User: What surface does this minibinder cover on its target, the head-tail connector protein from Bacillaceae?

Target: MKDDLLTLCKRQLRFEIDESDQDEDLNFLIESTKEELIKSGVEDDESKMYKRLVVLMVQKAYEGEETPKNLDKSIQALILKLKSW

Starting binder, 75 residues: QLPDFDNAEDARKALYSIFDAHEKEKGIPGPRSSVEKLSLDKLTKFVQAFYEFADENGRVSLEVYKTLREVIKNQ

Co-folded model of the target and the binder:
């Protein structure tokens, strides 16, 4: 996957391509998400699955209570697949 | 607080109890043969994963249960 996490997050949240108003907030959420994942035993292996996990967690943090309920289940499953056992 | 265990037998018993509860509710058996060969450390981590993602009734979602089944089977 060639696109960086910021671009992927903007697509997931349906921001316009040229909108940059949220970039600082999204980058903060991306970095805080990576830190949280390290504590859970999930390290950045540059895989598409890891990027997908980060994007979903950022979406959850950004949207809050408007997040679809199935998002939590997808996040949990991806964590378990990527975790070091 | 996540559970911890002093020996593999106790950790396996905890996993069997977790499997029994999920089998009764979901109709999907737990991978008991796969846990017989696991170390104390891995058994403990799997019990803790079930506790971490459990709902108010002590059960994980179907998707999480199926994922943990496959992870355990691949150890």
């Amino acid at each position: 996957m060639k696109d960086d996490l910021l671009t992927l997050c903007k697509r997931q949240l349906r921001f316009e391509i040229d909108e940059s108003d949220q970039d600082e907030d999204l980058n903060f959420l991306i970095e805080s998400t990576k830190e949280e994942l390290i504590k859970s035993g999930v390290e950045d292996d540059e895989s598409k699955m890891y990027k997908r996990l980060v994007v979903l967690m950022v979406q959850k943090a950004y949207e809050g209570e408007e997040t679809p309920k199935n998002l939590d289940k997808s996040i949990q499953a991806l964590i378990l697949k990527l975790k070091s056992w | 607080q996540l559970p911890d265990f002093d020996n593999a037998e106790d950790a396996r018993k905890a996993l069997y109890s977790i499997f029994d509860a999920h089998e009764k509710e979901k109709g999907i058996p737990g991978p008991r043969s796969s846990v017989e060969k696991l170390s104390l450390d891995k058994l403990t981590k799997f019990v803790q994963a079930f506790y971490e993602f459990a709902d108010e009734n002590g059960r994980v979602s179907l998707e999480v249960y199926k994922t943990l089944r496959e992870v355990i089977k691949n150890q």

Model: It covers the target's C-terminal end, a helical stretch from K73 to K81 and the loop ending in W85. The binder meets this surface with helices 3 and 4 and the loop between them. All structures and binding changes here come from a computational assessment of predicted interfaces, not from measurement. Each variant builds on the incumbent, the best design so far.

User: What does F53M+V64M+V71M do?

Model: Binder F53, in helix 3, rests against target Q76 and L80. In helix 4, V64 touches target Q76 and V71 touches target W85. Predicted binding is far weaker with the methionines. The variant cannot be placed reliably, so its contacts are unknown. Flexible chains may fit less well than a ring and compact valines.

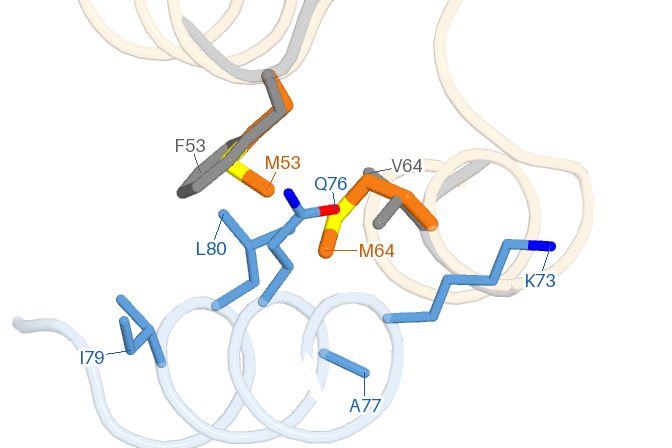
F53M and V64M near target K73, Q76, A77, I79 and L80, with old side chains gray, new ones orange and target residues blue. Here and below, any dashes link polar atoms that lie close in one sampled model; only those that persist from model to model count as bonds in the text.

User: And E63D+V64A+Q75W?

Model: In helix 4, binder E63 meets target A77 and V64 meets target Q76, while the binder's terminal Q75 only grazes target W85. The combination is predicted to be deleterious. No dependable arrangement emerges. Shortening two contact residues may cost packing, though the tryptophan could also contribute.

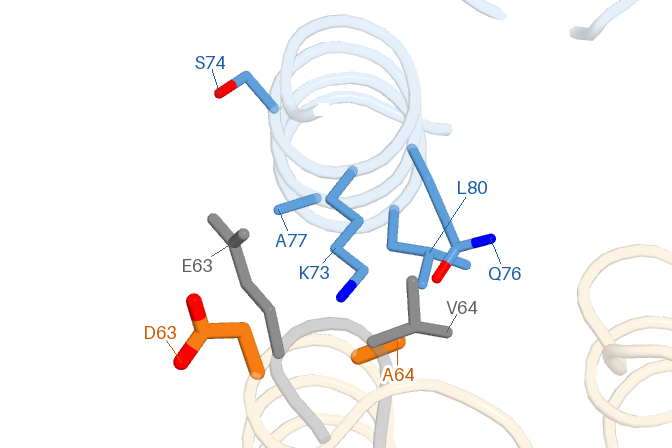
V64A and E63D beside target K73, Q76, A77 and L80.

User: What about T67V?

Model: Binder T67, in helix 4, lies against target A77 and K81. Predicted binding is essentially unchanged, and the starting design remains the incumbent. Valine keeps those contacts and adds target L80. It closely resembles threonine in shape, which probably explains the tolerance.

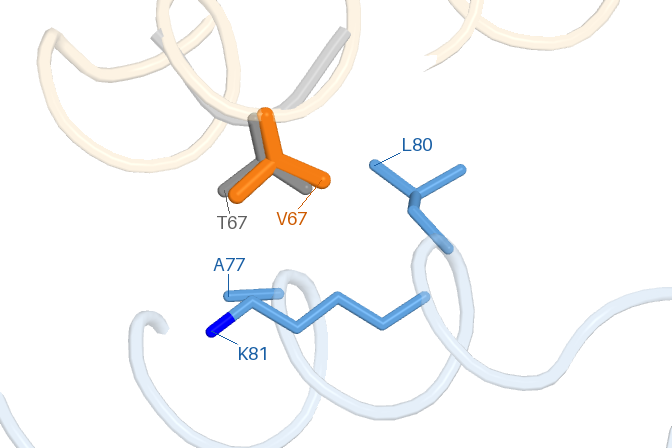
T67V with target A77, L80 and K81.

User: How does K45P+V64A+Q75F fare?

Model: Binder K45, in helix 3, leans on target W85, which binder Q75 just brushes, and V64 contacts target Q76. These mutations are predicted to diminish binding greatly. The bound geometry is uncertain. Proline lacks the backbone hydrogen a helix uses for bonding and may distort helix 3, but its effect is not isolated.

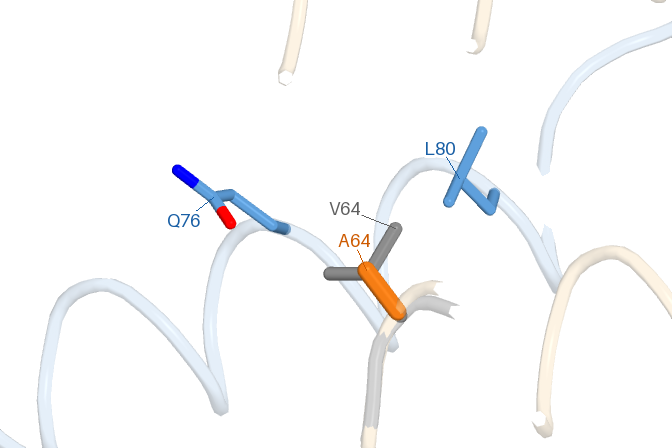
V64A near target Q76 and L80.

User: What happens with K42L+A49K+T67V?

Model: In helix 3, binder K42 scarcely reaches target W85, while A49 sits against it. T67 touches target A77 and K81. Predicted binding is improved, and this variant becomes the incumbent. L42 now contacts W85, K49 extends across target L80, K83 and W85, and V67 again adds L80. Leucine and the hydrocarbon stem of K49 plausibly cover more nonpolar surface. Since T67V alone is neutral, the helix 3 mutations probably matter, but their shares cannot be separated.

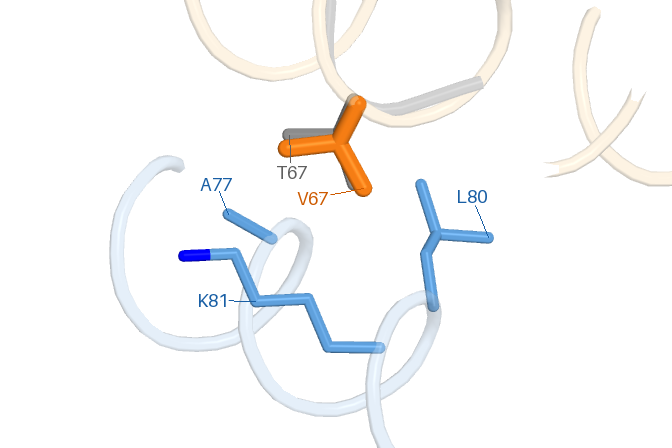
T67V beside target A77, L80 and K81.

User: What does F53Y do?

Model: The ring of binder F53 contacts target Q76 and L80. Adding a hydroxyl is predicted to be neutral, so the incumbent keeps phenylalanine. Tyrosine touches the same residues, suggesting that the ring does the work and the hydroxyl adds little.

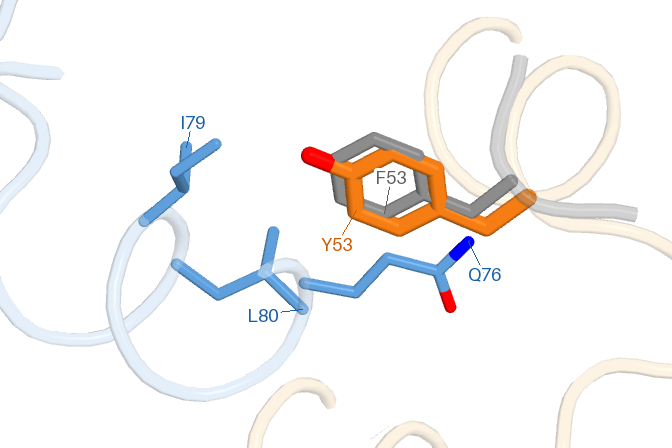
F53Y with target Q76, I79 and L80.

User: And L68Y?

Model: Binder L68, in helix 4, nestles against target L80 and W85. Predicted binding is sharply reduced. There is no trustworthy placement to inspect, but a larger, rigid ring with a polar tip may not fit this nonpolar space.

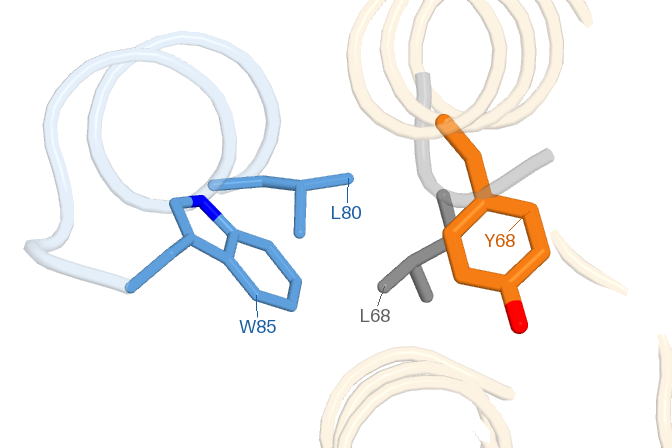
L68Y near target L80 and W85.

User: How about F53L?

Model: This replaces the binder ring lying against target Q76 and L80. The mutation is predicted to be strongly deleterious. Leucine still touches both, but binder K49 loses target K83 and binder S61 loses target K73. Given that tyrosine is tolerated, a broad aromatic side chain here may help seat the wider interface.

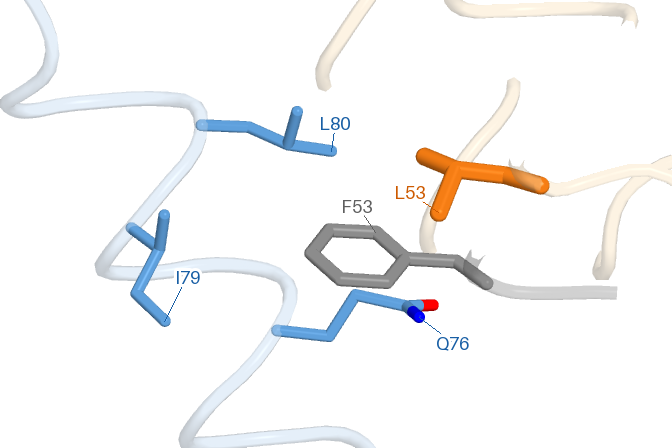
F53L beside target Q76, I79 and L80.

User: What does V71M do by itself?

Model: Binder V71 meets target W85 from helix 4. Predicted binding is much weaker, and the complex has no reliable geometry. Methionine may be too long for the space beside the tryptophan. This mutation could also account for much of the loss in the triple methionine variant.

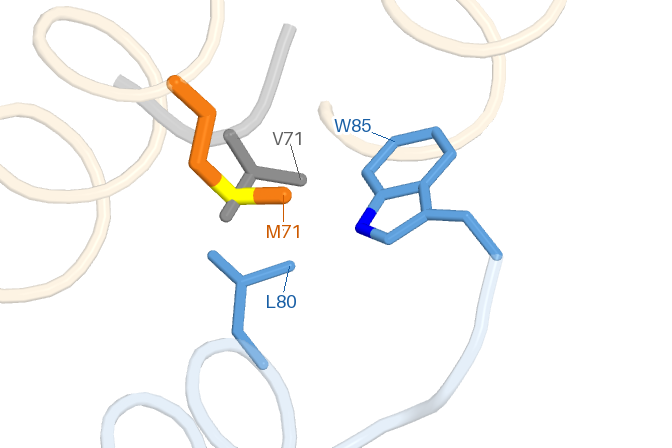
V71M with target L80 and W85.

User: What about V64H?

Model: Binder V64 sits against target Q76. Histidine is predicted to diminish binding severely. Its contacts cannot be assigned with confidence, but a bigger, more polar ring probably suits this site less well than compact valine.

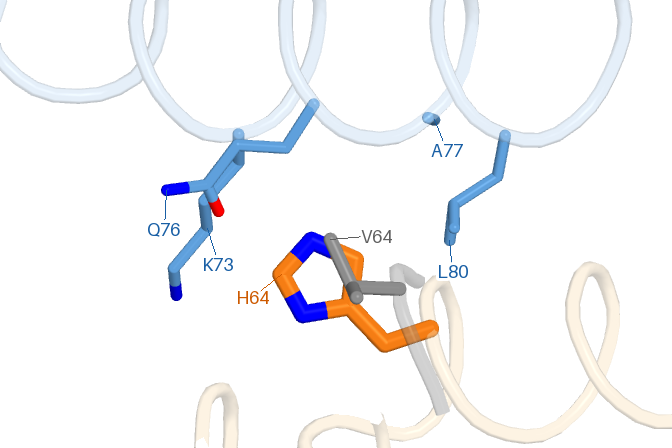
V64H near target K73, Q76, A77 and L80.

User: And F46Y?

Model: Binder F46, in helix 3, contacts target W85. Predicted binding is greatly reduced, with no convincing bound arrangement. The hydroxyl may crowd its neighbours or be buried without a hydrogen-bond partner. The same substitution is neutral at binder position 53, so the surroundings appear to decide its cost.

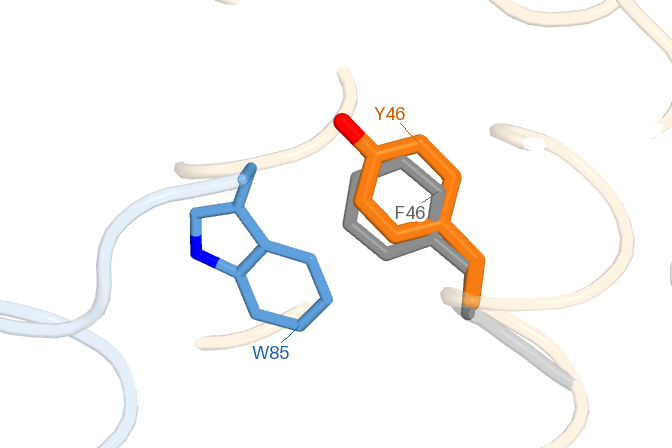
F46Y beside target W85.

User: How does K45Q fare?

Model: Binder K45 rests on target W85. Glutamine is predicted to boost binding and joins the incumbent. Q45 keeps the W85 contact and forms a hydrogen bond to target K83. The gain plausibly comes from replacing a positive charge near that lysine with an amide able to accept its hydrogen bond.

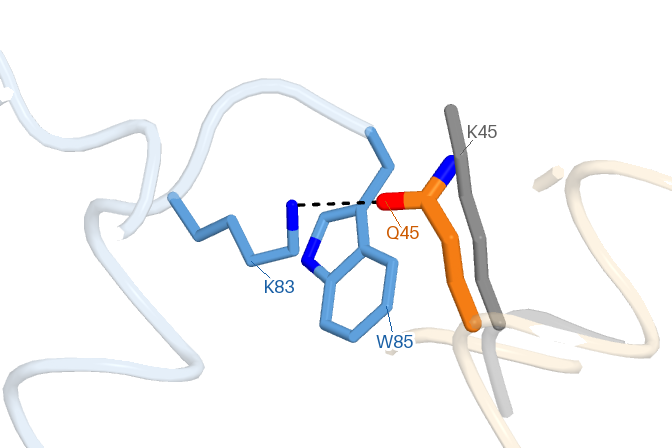
K45Q with target K83 and W85.

User: What happens with A21L+H22Y+S61D?

Model: Binder A21 and H22, in helix 1, make no consistent target contact, while S61, in the loop before helix 4, touches target K73. The set is predicted to be beneficial, and all three mutations carry forward. D61 stays against K73 and adds a salt bridge to it, although binder E63 loses target A77. L21 and Y22 still have no lasting contact with the target. Charge pairing is the likeliest explanation, but an indirect effect from helix 1 cannot be excluded.

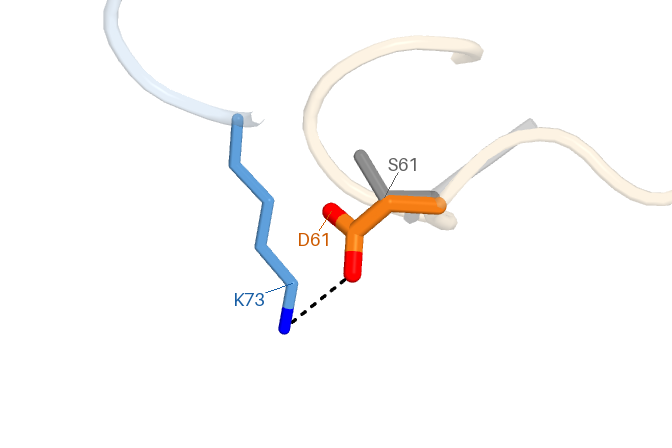
S61D beside target K73.

User: What about L42Q+V64F+V67E?

Model: In the incumbent, L42 touches target W85, V64 touches target K73 and Q76, and V67 touches target L80 and K81. Predicted binding is far weaker, and the variant's position on the target is unresolved. Polar side chains at 42 and 67 may spoil nonpolar packing, while phenylalanine may overfill position 64. Any attraction between E67 and target K81 appears insufficient to compensate.

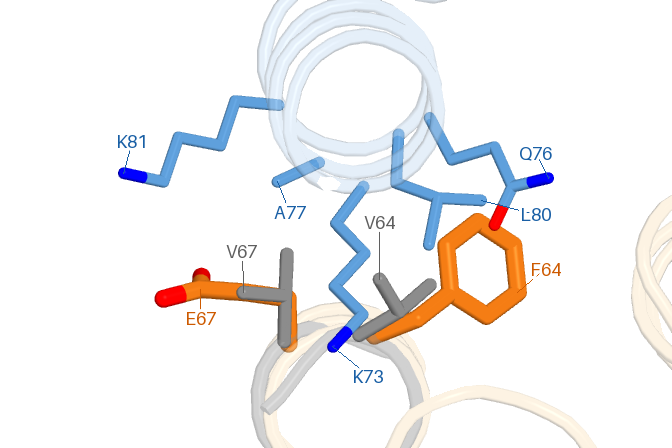
V64F and V67E near target K73, Q76, A77, L80 and K81.

User: And F46L?

Model: Binder F46 lies against target W85. Predicted binding is about the same, so the incumbent stands. Leucine preserves the W85 contact. Taken with F46Y, this suggests that the position needs a nonpolar side chain that fits, whether aromatic or not.

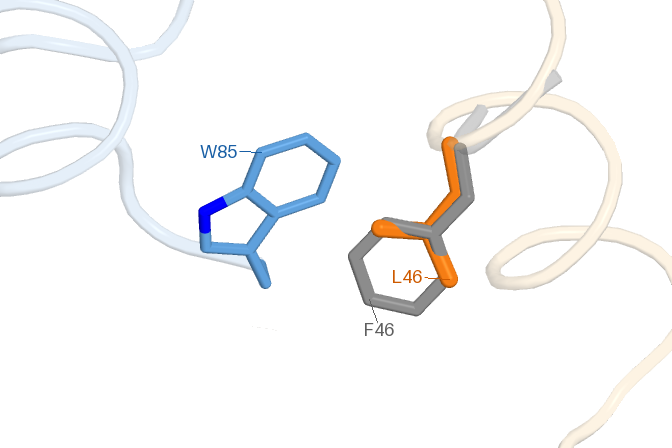
F46L with target W85.

User: What does L42W+V64Q+V71F do?

Model: Binder L42 and V71 both touch target W85, and V64 meets target K73 and Q76. The combination is predicted to be highly deleterious and is not kept. No reliable contacts can be read. Each mutation enlarges a side chain, so crowding is plausible, though none can be singled out.

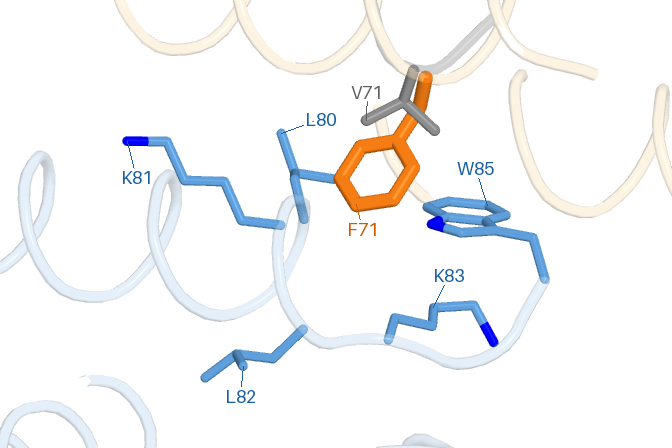
V71F near target L80, K81, K83 and W85.

User: Which design is best overall?

Model: It carries A21L+H22Y+K42L+K45Q+A49K+S61D+T67V. Its predicted binding is far stronger than the starting design's, and its interface is modelled with confidence.

Final binder: QLPDFDNAEDARKALYSIFDLYEKEKGIPGPRSSVEKLSLDLLTQFVQKFYEFADENGRVDLEVYKVLREVIKNQ

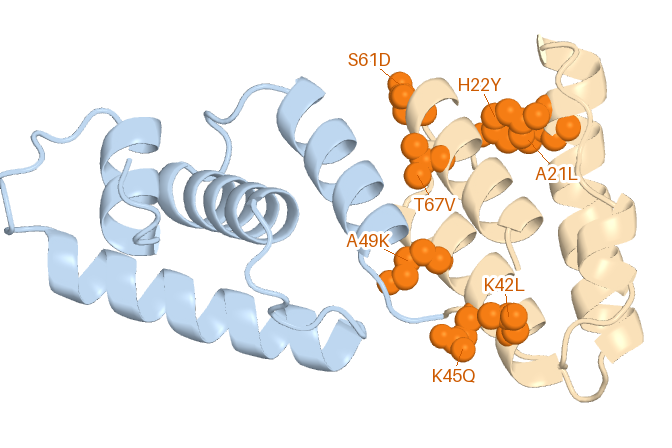
The whole final complex, with the target pale blue, the binder pale orange and side chains that differ from the start as orange spheres.

User: What does this target want from a binder?

Model: The predictions favor close nonpolar packing around target L80 and W85. Binder L42, F46 and V71 surround W85, with leucine also tolerated at 46. Binder V67 and L68 cover L80, while K49 spans target L80, K83 and W85. At binder position 53 they favor an aromatic ring, phenylalanine or tyrosine, and the final F53 meets target Q76, I79 and L80. At 64 they favor valine against target K73 and Q76, though only histidine is tried there alone.

Around that core, the favored design gives the target's lysines polar partners: an amide at binder 45 for K83 and, less certainly, a carboxylate at 61 for K73.

The predictions argue against bulkier side chains at binder 64, 68 and 71, a hydroxyl on the ring at 46, and loss of the ring at 53. Proline in helix 3, glutamine at 42 and glutamate at 67 also look risky, though that evidence comes only from combined mutations.